# Designing a nanobody against uridine kinase

The target is uridine kinase from Actinocatenispora: MIVGLAGGPGAGKTTLAVALAGALGLPVLSLDGYLRARPRRVVVDGRRIPDRNDPDNVDVPAVLRDLAATGGAVVEGHLVLALPALRERCDLRLWLDVPADVRLARKMLRQGAEPDPPALADFARRYLGHGRERFERYVAPSSAHADAVVDGMLPLTAQLAAARAALTAGPDPLPR

The starting nanobody, numbered sequentially along its chain: EVQLVESGGGLVQAGGSLRLSCVASGITSIRYNMAWYRQPPGNERDWVATIEGGSTDYADSVKGRFTVSRDNAKNTLYLQMNSLEPEDTATYYCWDKNLRIWGQGTLVTVSS

A model of the two together, with the target as the first chain:
Amino acid sequence: MIVGLAGGPGAGKTTLAVALAGALGLPVLSLDGYLRARPRRVVVDGRRIPDRNDPDNVDVPAVLRDLAATGGAVVEGHLVLALPALRERCDLRLWLDVPADVRLARKMLRQGAEPDPPALADFARRYLGHGRERFERYVAPSSAHADAVVDGMLPLTAQLAAARAALTAGPDPLPR
Amino acid sequence: EVQLVESGGGLVQAGGSLRLSCVASGITSIRYNMAWYRQPPGNERDWVATIEGGSTDYADSVKGRFTVSRDNAKNTLYLQMNSLEPEDTATYYCWDKNLRIWGQGTLVTVSS
């Protein structure tokens, strides 16, 4: 059982993925942990950094190897549905839908809680100069591959109920 | 609910060793992006070591003495600390970058 969970940065994908995986008895697999060894870089605000928003920088072979080893997972990441080799392995593809302004605000709050938060101006420059363009280019169009949309403005319990309902929509119940 | 719990801290003489553990409960996760931080008494929290997708990195002050590792079957992150110095005295915290949560911390005291 492989469930793909995508949505924009700041949508709350990891929180929903953990809840859904717990309900299904599956591990969570986060694409953030699968950067290829020699990633393509991008210049953002005068600095060359790994482009974590480039689908070509995801180590897809490693993801597929780990999926085979576990026999299933909830796979979460903003690029899960943008990668044909991954989305084709999903038994269910979910899009966690949150308006851009809310995702931006949530990401700002999340960033402030990190151990080494960047300055607010640096956050804004990276978003305007890079993050927004990558979202529009790769992430937003990939929502067209979703089997179901989960409203990320709802409380987590309602989001989880919607995700579970999408899993059971069919003649056969999902495996444990 | 997902929680991180550190253990293995204590009092040790300079030159000694300790092994810290960080156990994640309420989730099974593959290829965690995790880090160890430490907060010396009266000071800010400092980065110690990171494990990301199987790659490791260390602060210069601990290179060659500390080793971070992970046991996915036990859902446990480890920090092996060798050749401990009084400057290593701190509360040690694990941080999960994916879940954005801290553990409660474990106190390490290195005596002269």
């Amino acid at each position: 059982m492989i469930v793909g969970l995508a949505g924009g940065p700041g949508a709350g994908k990891t929180t929903l993925a953990v809840a859904l995986a717990g309900a299904l008895g599956l591990p969570v697999l986060s694409l953030d942990g699968y950067l290829r060894a020699r990633p393509r870089r991008v210049v953002v605000d005068g600095r060359r950094i790994p482009d974590r928003n480039d689908p070509d920088n995801v180590d897809v072979p490693a993801v597929l190897r780990d999926l085979a080893a576990t026999g299933g997972a909830v796979v979460e990441g903003h690029l899960v549905l943008a990668l044909p080799a991954l989305r084709e392995r999903c038994d269910l593809r979910l899009w966690l839908d949150v308006p851009a302004d809310v995702r931006l605000a949530r990401k700002m709050l999340r960033q402030g809680a990190e151990p080494d938060p960047p300055a607010l101006a640096d956050f804004a420059r990276r978003y305007l100069g890079h993050g927004r363009e990558r979202f529009e280019r790769y992430v937003a169009p990939s929502s067209a591959h979703a089997d179901a949309v989960v409203d990320g403005m709802l409380p987590l319990t309602a989001q989880l109920a919607a995700a579970r309902a999408a899993l059971t929509a069919g003649p056969d119940p999902l495996p444990r | 609910e997902v929680q991180l719990v550190e253990s293995g801290g204590g009092l040790v003489q300079a030159g000694g060793s300790l092994r810290l553990s960080c156990v994640a409960s309420g989730i099974t996760s593959i290829r965690y992006n995790m880090a160890w931080y430490r907060q010396p008494p009266g000071n800010e929290r400092d980065w110690v070591a990171t494990i990301e997708g199987g790659s490791t990195d260390y602060a210069d002050s601990v290179k060659g003495r500390f080793t971070v590792s992970r046991d996915n079957a036990k859902n446990t992150l480890y920090l092996q600390m060798n050749s401990l110095e009084p400057e290593d005295t701190a509360t040690y915290y694990c941080w999960d970058k994916n879940l954005r949560i801290w553990g409660q911390g474990t106190l390490v005291t290195v005596s002269s």

Every structure and binding effect described here is predicted by computer, and none is measured in a lab.

1. Basically, R31I/E52G pushes predicted binding far downward. In the starting binder, R31 in CDR1 rests against target Y34 and forms a salt bridge with target D66, while E52 in CDR2 pairs with target R52. The mutant gives up both charges and has no reliable docking position. Either substitution could be responsible, and the starting sequence remains the working design.

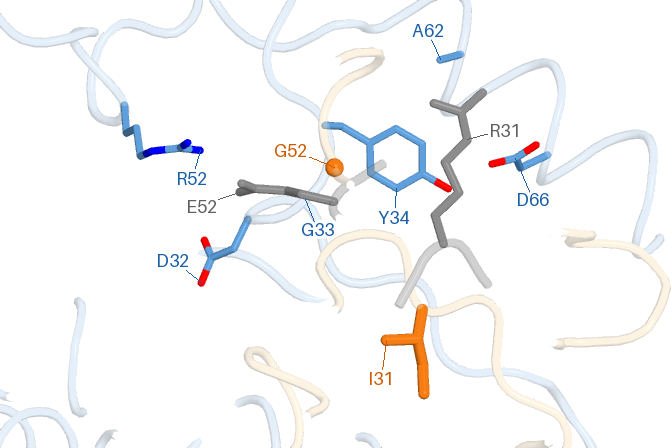
R31I/E52G near target Y34, R52 and D66, with old side chains in gray, new ones in orange and target residues in blue. Here and below, any dashes link polar atoms that lie close in one sampled model; the discussion ignores those that don't recur across predictions.

2. S29D/R100Y on the binder: predicted binding sharply down versus the working design. Binder S29 normally hydrogen-bonds to the backbone of target V28, and R100 in CDR3 lies against target R110 while pairing with target E114. The mutant cannot be placed with confidence, so there are no new contacts to show whether the added acid or the bulky ring does the harm.

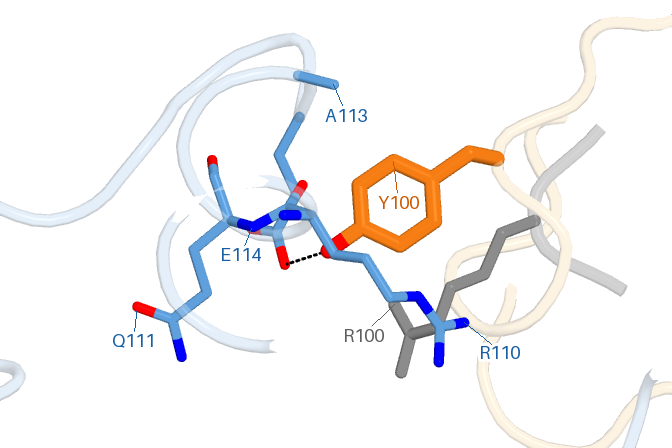
R100Y beside target R110 and E114.

3. With I30F/N98S, the predicted interaction is essentially undisturbed. Binder I30 nestles among target P27, L29, D66 and T70, whereas phenylalanine finds no lasting contact. In CDR3, serine only brushes target S30, to which N98 makes a hydrogen bond, and binder W95 loses touch with target E114. These losses do not explain the level result, and neither substitution is kept.

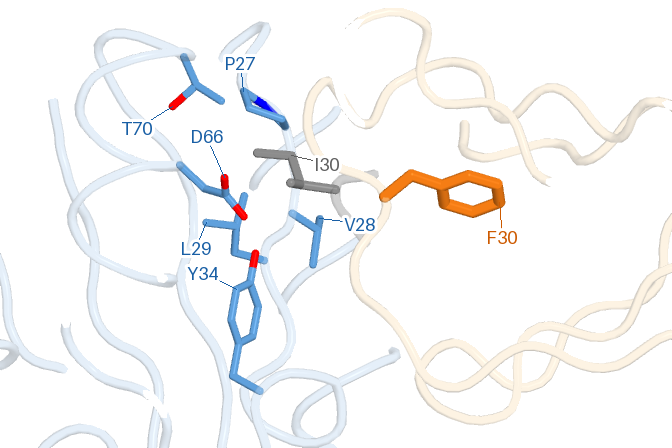
I30F near target P27, L29, D66 and T70.

4. I27L/R31L pushes predicted binding downward. Binder I27 sits against target V18 and V28, but leucine only grazes target G22 and V28, and L31 holds neither of the arginine's partners. The nanobody shifts, bringing its Y32 onto target G33 and Y34 while its T28 and I30 lose their backbone hydrogen bonds to target V28. That backbone pairing may be worth more than the new contacts.

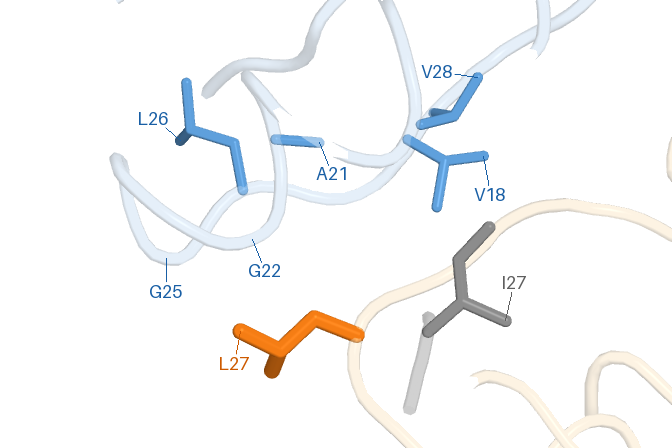
I27L near target V18, G22 and V28.

5. I27W/R31V on the binder: computed binding down against the working design. The tryptophan reaches target V18 and G22 but gives up the isoleucine's contact with target V28, and V31 has no regular partner. Binder T28 again loses its backbone bond to target V28, and binder I30 comes away from target P27 and D66, which suggests a loosened CDR1.

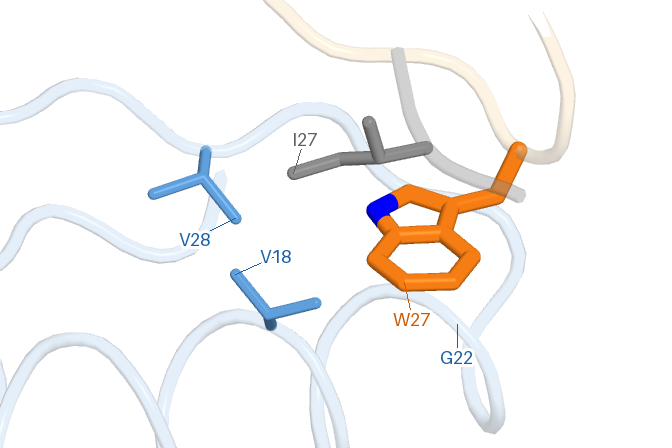
I27W alongside target V18, G22 and V28.

6. Due to R31M/N33H, the predicted interaction is severely undermined. Methionine cannot reproduce the salt bridge from binder R31 to target D66, and histidine puts a ring where binder N33 skims target D32 and G33. Crowding is one possibility, but no dependable bound structure emerges to confirm it.

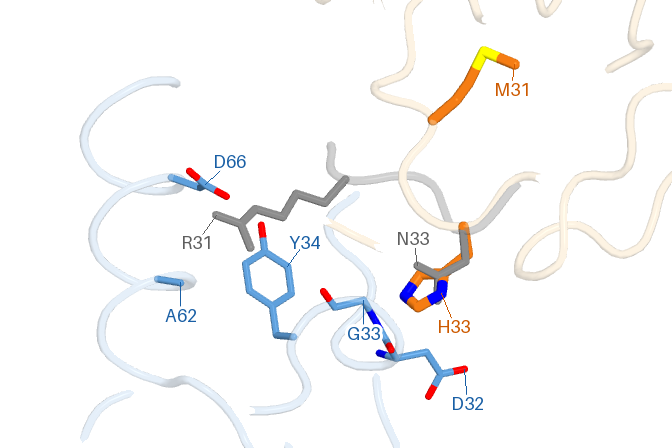
R31M/N33H laid onto the earlier design's pose, near target D32, G33, Y34 and D66.

7. Basically, W95Q/R100Q drives expected binding steeply downward. In CDR3, binder W95 lies against target E114 and P115, and binder R100 pairs with that same glutamate. With two glutamines, the nanobody finds no convincing position. Aromatic rings stack well on proline, so losing the tryptophan is a plausible cause, though it is not tested alone.

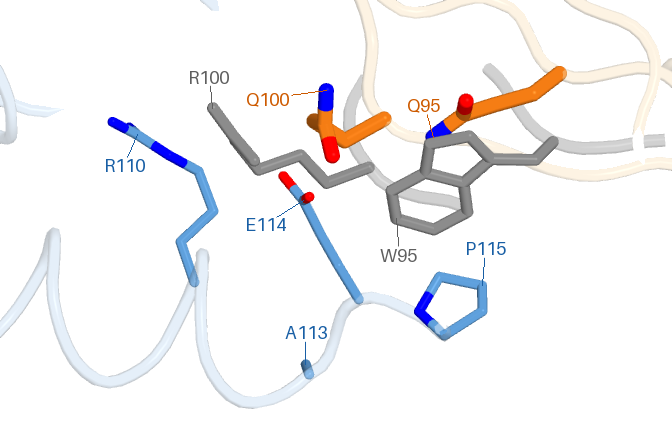
W95Q/R100Q near target R110, E114 and P115.

8. I27L/G53V on the binder: predicted binding far below the working design. Leucine reshapes the side chain that meets target V18 and V28, while valine adds a branched group in CDR2, where binder G53 lightly touches target G33. Space may be tight there, but the modelled complex is too uncertain to separate the two effects.

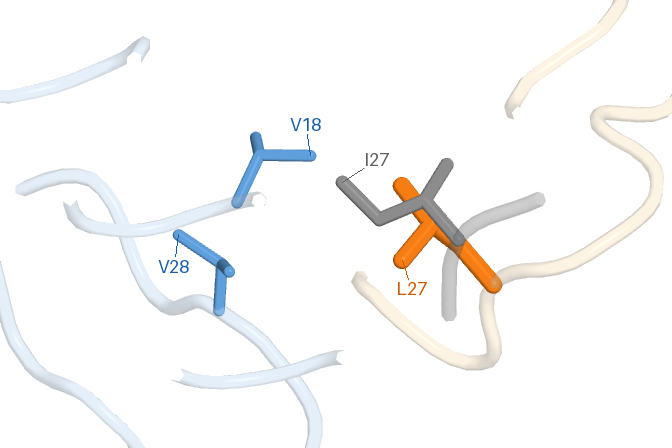
I27L beside target V18 and V28.

9. Due to E52Q/R100E, the modelled interaction is badly weakened. Glutamine removes the charge that pairs binder E52 with target R52. Glutamate at binder position 100 might suit target R110, but it also turns an attraction to target E114 into a likely repulsion. No trustworthy pose results, so this electrostatic explanation remains an inference.

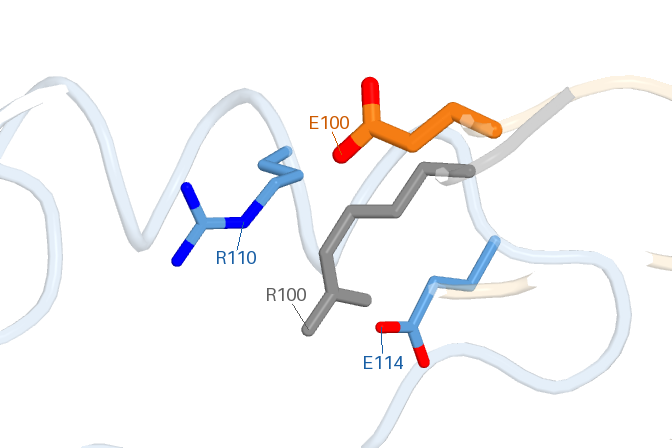
R100E with target R110 and E114.

10. In effect, I27V/R31K moves predicted binding nowhere. Valine, branched close to the backbone like isoleucine, keeps the contacts with target V18 and V28. Lysine still leans on target Y34 but lacks the arginine's salt bridge to target D66, a hint that this bridge is dispensable. The working design stays as it is.

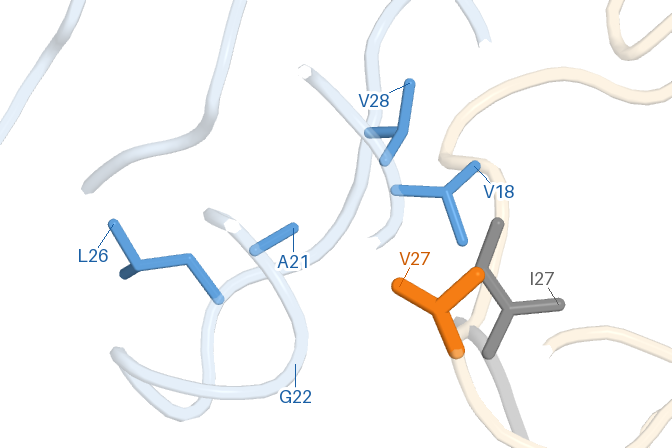
I27V near target V18, A21 and V28.

11. T28V/R100L on the binder: predicted binding about flat versus the working design. Valine preserves the threonine's contact with target P27 and its backbone bond to target V28. Leucine stays against target R110, shedding both the like-charge clash there and the salt bridge to target E114, changes that may offset each other. Binder N98 gains a backbone hydrogen bond to target R110, while binder Y37 loses its bond to target D116. The mutant is set aside.

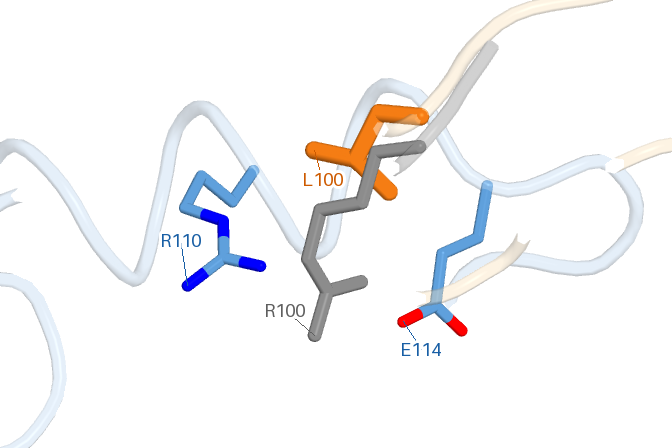
R100L next to target R110 and E114.

12. Due to S29V/R31G, the predicted interaction is reinforced. Valine gives up the serine's hydrogen bond and only brushes target V28. Glycine trades the arginine's contacts for a backbone hydrogen bond with target G33. Binder I30 also gains a backbone bond to target S30, and binder E52 settles against target R52. Glycine's flexibility may let CDR1 follow the target's main chain more closely, although valine could contribute too. Both substitutions enter the working design.

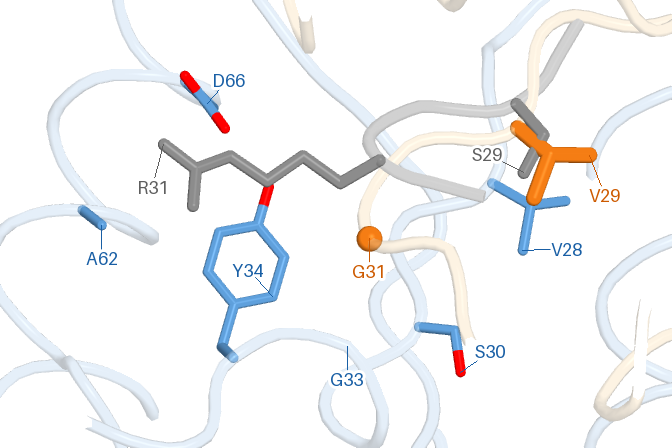
S29V/R31G near target V28, S30, G33 and Y34.

13. Basically, T28I/Y32F pushes predicted binding far upward. Isoleucine keeps the threonine's contacts with target P27 and V28. Binder Y32 has no consistent partner, but F32 packs against target T14, V28 and S30, and binder N98 adds a hydrogen bond to target D32. Without its hydroxyl, the ring is probably easier to bury, though the gain belongs to the pair. Both are carried forward.

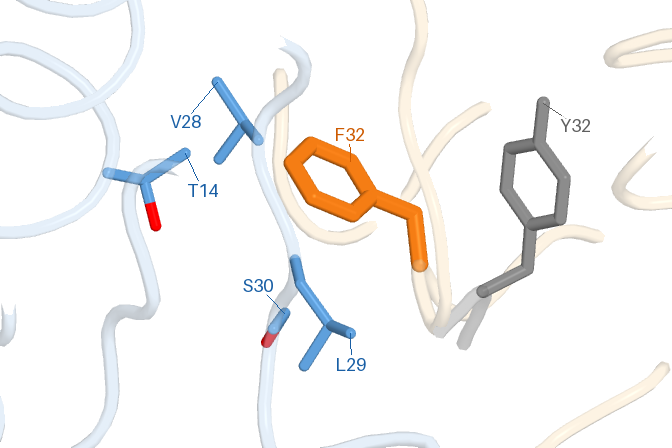
Y32F among target T14, V28, L29 and S30.

14. I28L/G53R on the binder: predicted binding sharply down from the new working design. Leucine retains the contacts with target P27 and V28. Where glycine only skims the surface, arginine lies on target Y34, bonds to the backbone of target L35 and forms a salt bridge with target D59. Despite these and other gains, CDR1 loses its backbone bonds to target S30 and G33, and binder F32 leaves target T14. The long side chain may win its contacts by levering CDR1 out of place.

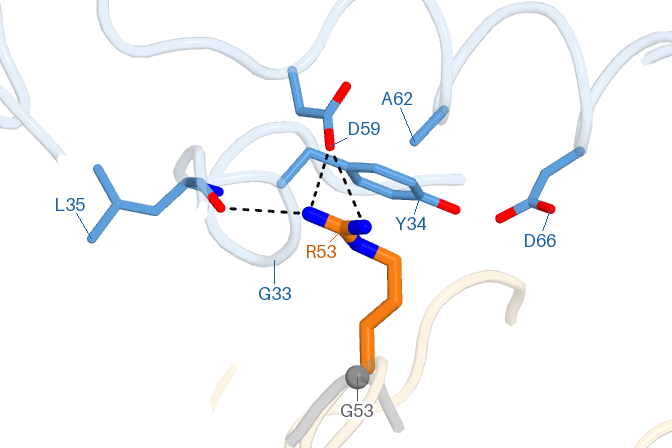
G53R near target Y34, L35 and D59, with the old binder laid onto the new pose.

15. Due to I27Y/F32Q, the computed interaction is heavily undermined. Binder I27 touches target V18, A21 and V28, while tyrosine keeps only the last. Glutamine replaces the packing of binder F32 with a faint touch on target S30. Binder I30 loses both backbone bonds, and a regained salt bridge from binder R100 to target E114 does not compensate. This patch seems to prefer closely fitting nonpolar groups.

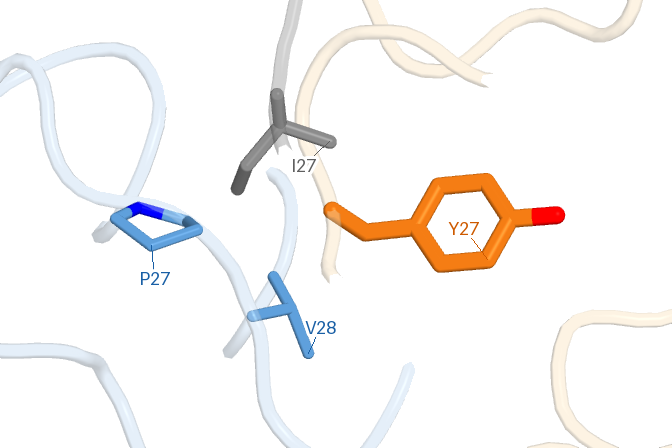
I27Y near target P27 and V28, with the old binder laid onto the new pose.

16. I27L/N98T sends predicted binding a long way down. Leucine meets the same three target residues as isoleucine. Threonine, shorter than asparagine, loses the hydrogen bonds to target S30 and D32, and binder W95 slips off target E114. The lost bonds are a likely cost, but N98S is tolerated in mutant 3, where there is only one to lose. Leucine also remains a suspect, since it appears in mutants 4 and 8.

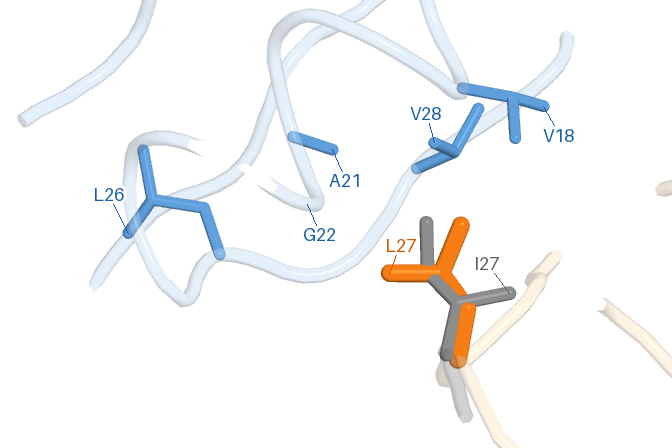
I27L among target V18, A21 and V28.

17. G53A/R100S on the binder: predicted binding up versus the working design. Alanine's methyl group reaches target L35, which glycine does not, and binder I30 picks up target T70. By now binder R100 sits against the like-charged target R110 without a salt bridge to target E114, so a small, neutral serine that hardly touches the target may relieve repulsion. Either change could account for the gain, and both are kept.

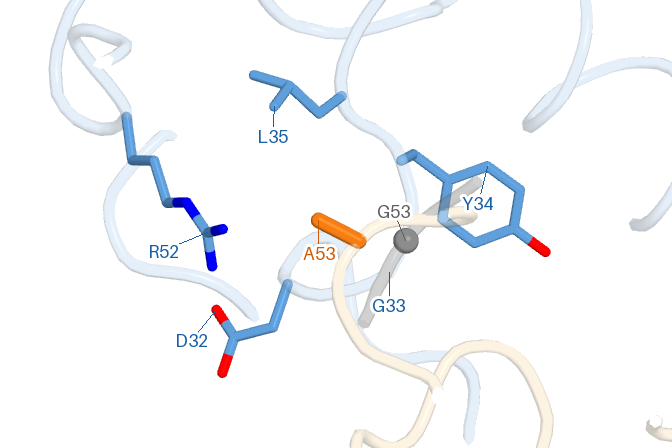
G53A near target G33, Y34 and L35.

18. Due to F32V/A53I, the predicted interaction is greatly weakened. Valine keeps none of the ring's steady contacts with target T14, V28 and S30, and isoleucine meets target G33 instead of L35. Binder I30 loses target P27 and T70, and binder N98 loses its bond to target D32. One side chain is probably too small and the other too large, and the mutant is dropped.

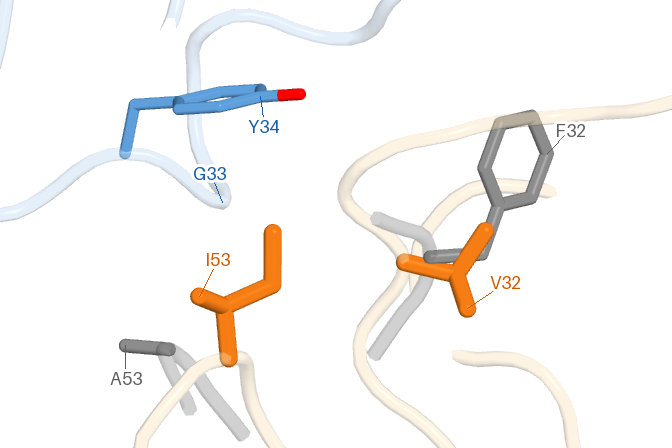
F32V/A53I near target G33 and Y34, with the old binder laid onto the new pose.

The best design overall is mutant 17, which carries T28I/S29V/R31G/Y32F/G53A/R100S. Its interface is modelled with confidence, and it is predicted to bind far better than the starting nanobody.

Its sequence: EVQLVESGGGLVQAGGSLRLSCVASGIIVIGFNMAWYRQPPGNERDWVATIEAGSTDYADSVKGRFTVSRDNAKNTLYLQMNSLEPEDTATYYCWDKNLSIWGQGTLVTVSS

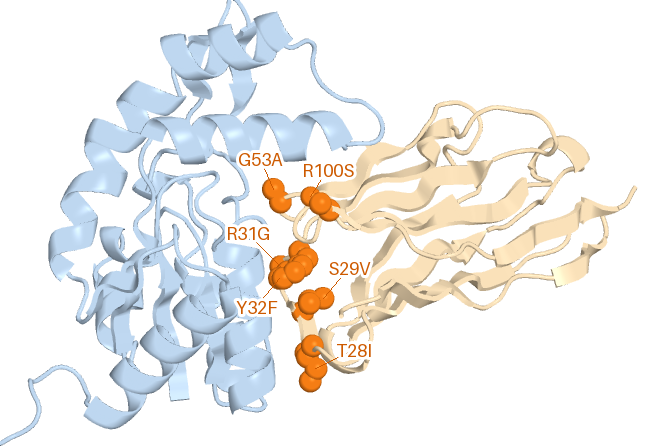
The whole final complex, with the target in pale blue, the binder in pale orange and the side chains that differ from the start as orange spheres.

What does this target want from a binder? The predictions favor a CDR1 that runs along the target's main chain, with binder positions 28, 30 and 31 making backbone hydrogen bonds to target V28, S30 and G33. The preferred loop has glycine at 31 and nonpolar side chains around it: isoleucine or valine at 27 against target V18 and V28, isoleucines at 28 and 30 against target P27, valine at 29, and phenylalanine at 32 against target T14, V28 and S30.

Elsewhere on the binder, they favor glutamate at 52 for target R52, a small alanine at 53 for target L35, asparagine at 98 for target S30 and D32, and a small neutral residue at 100 beside target R110. Binder W95 and the framework residues Y37 and W102 supply aromatic rings around target P115.

The binder changes to avoid are leucine or large rings at 27, loss of the ring at 32 or 95, loss of the charge at 52, and bulky side chains at 53. Because the substitutions come in pairs, each preference is an inference, but the predictions repeatedly disfavor new side-chain contacts that come at the expense of CDR1's backbone pairing.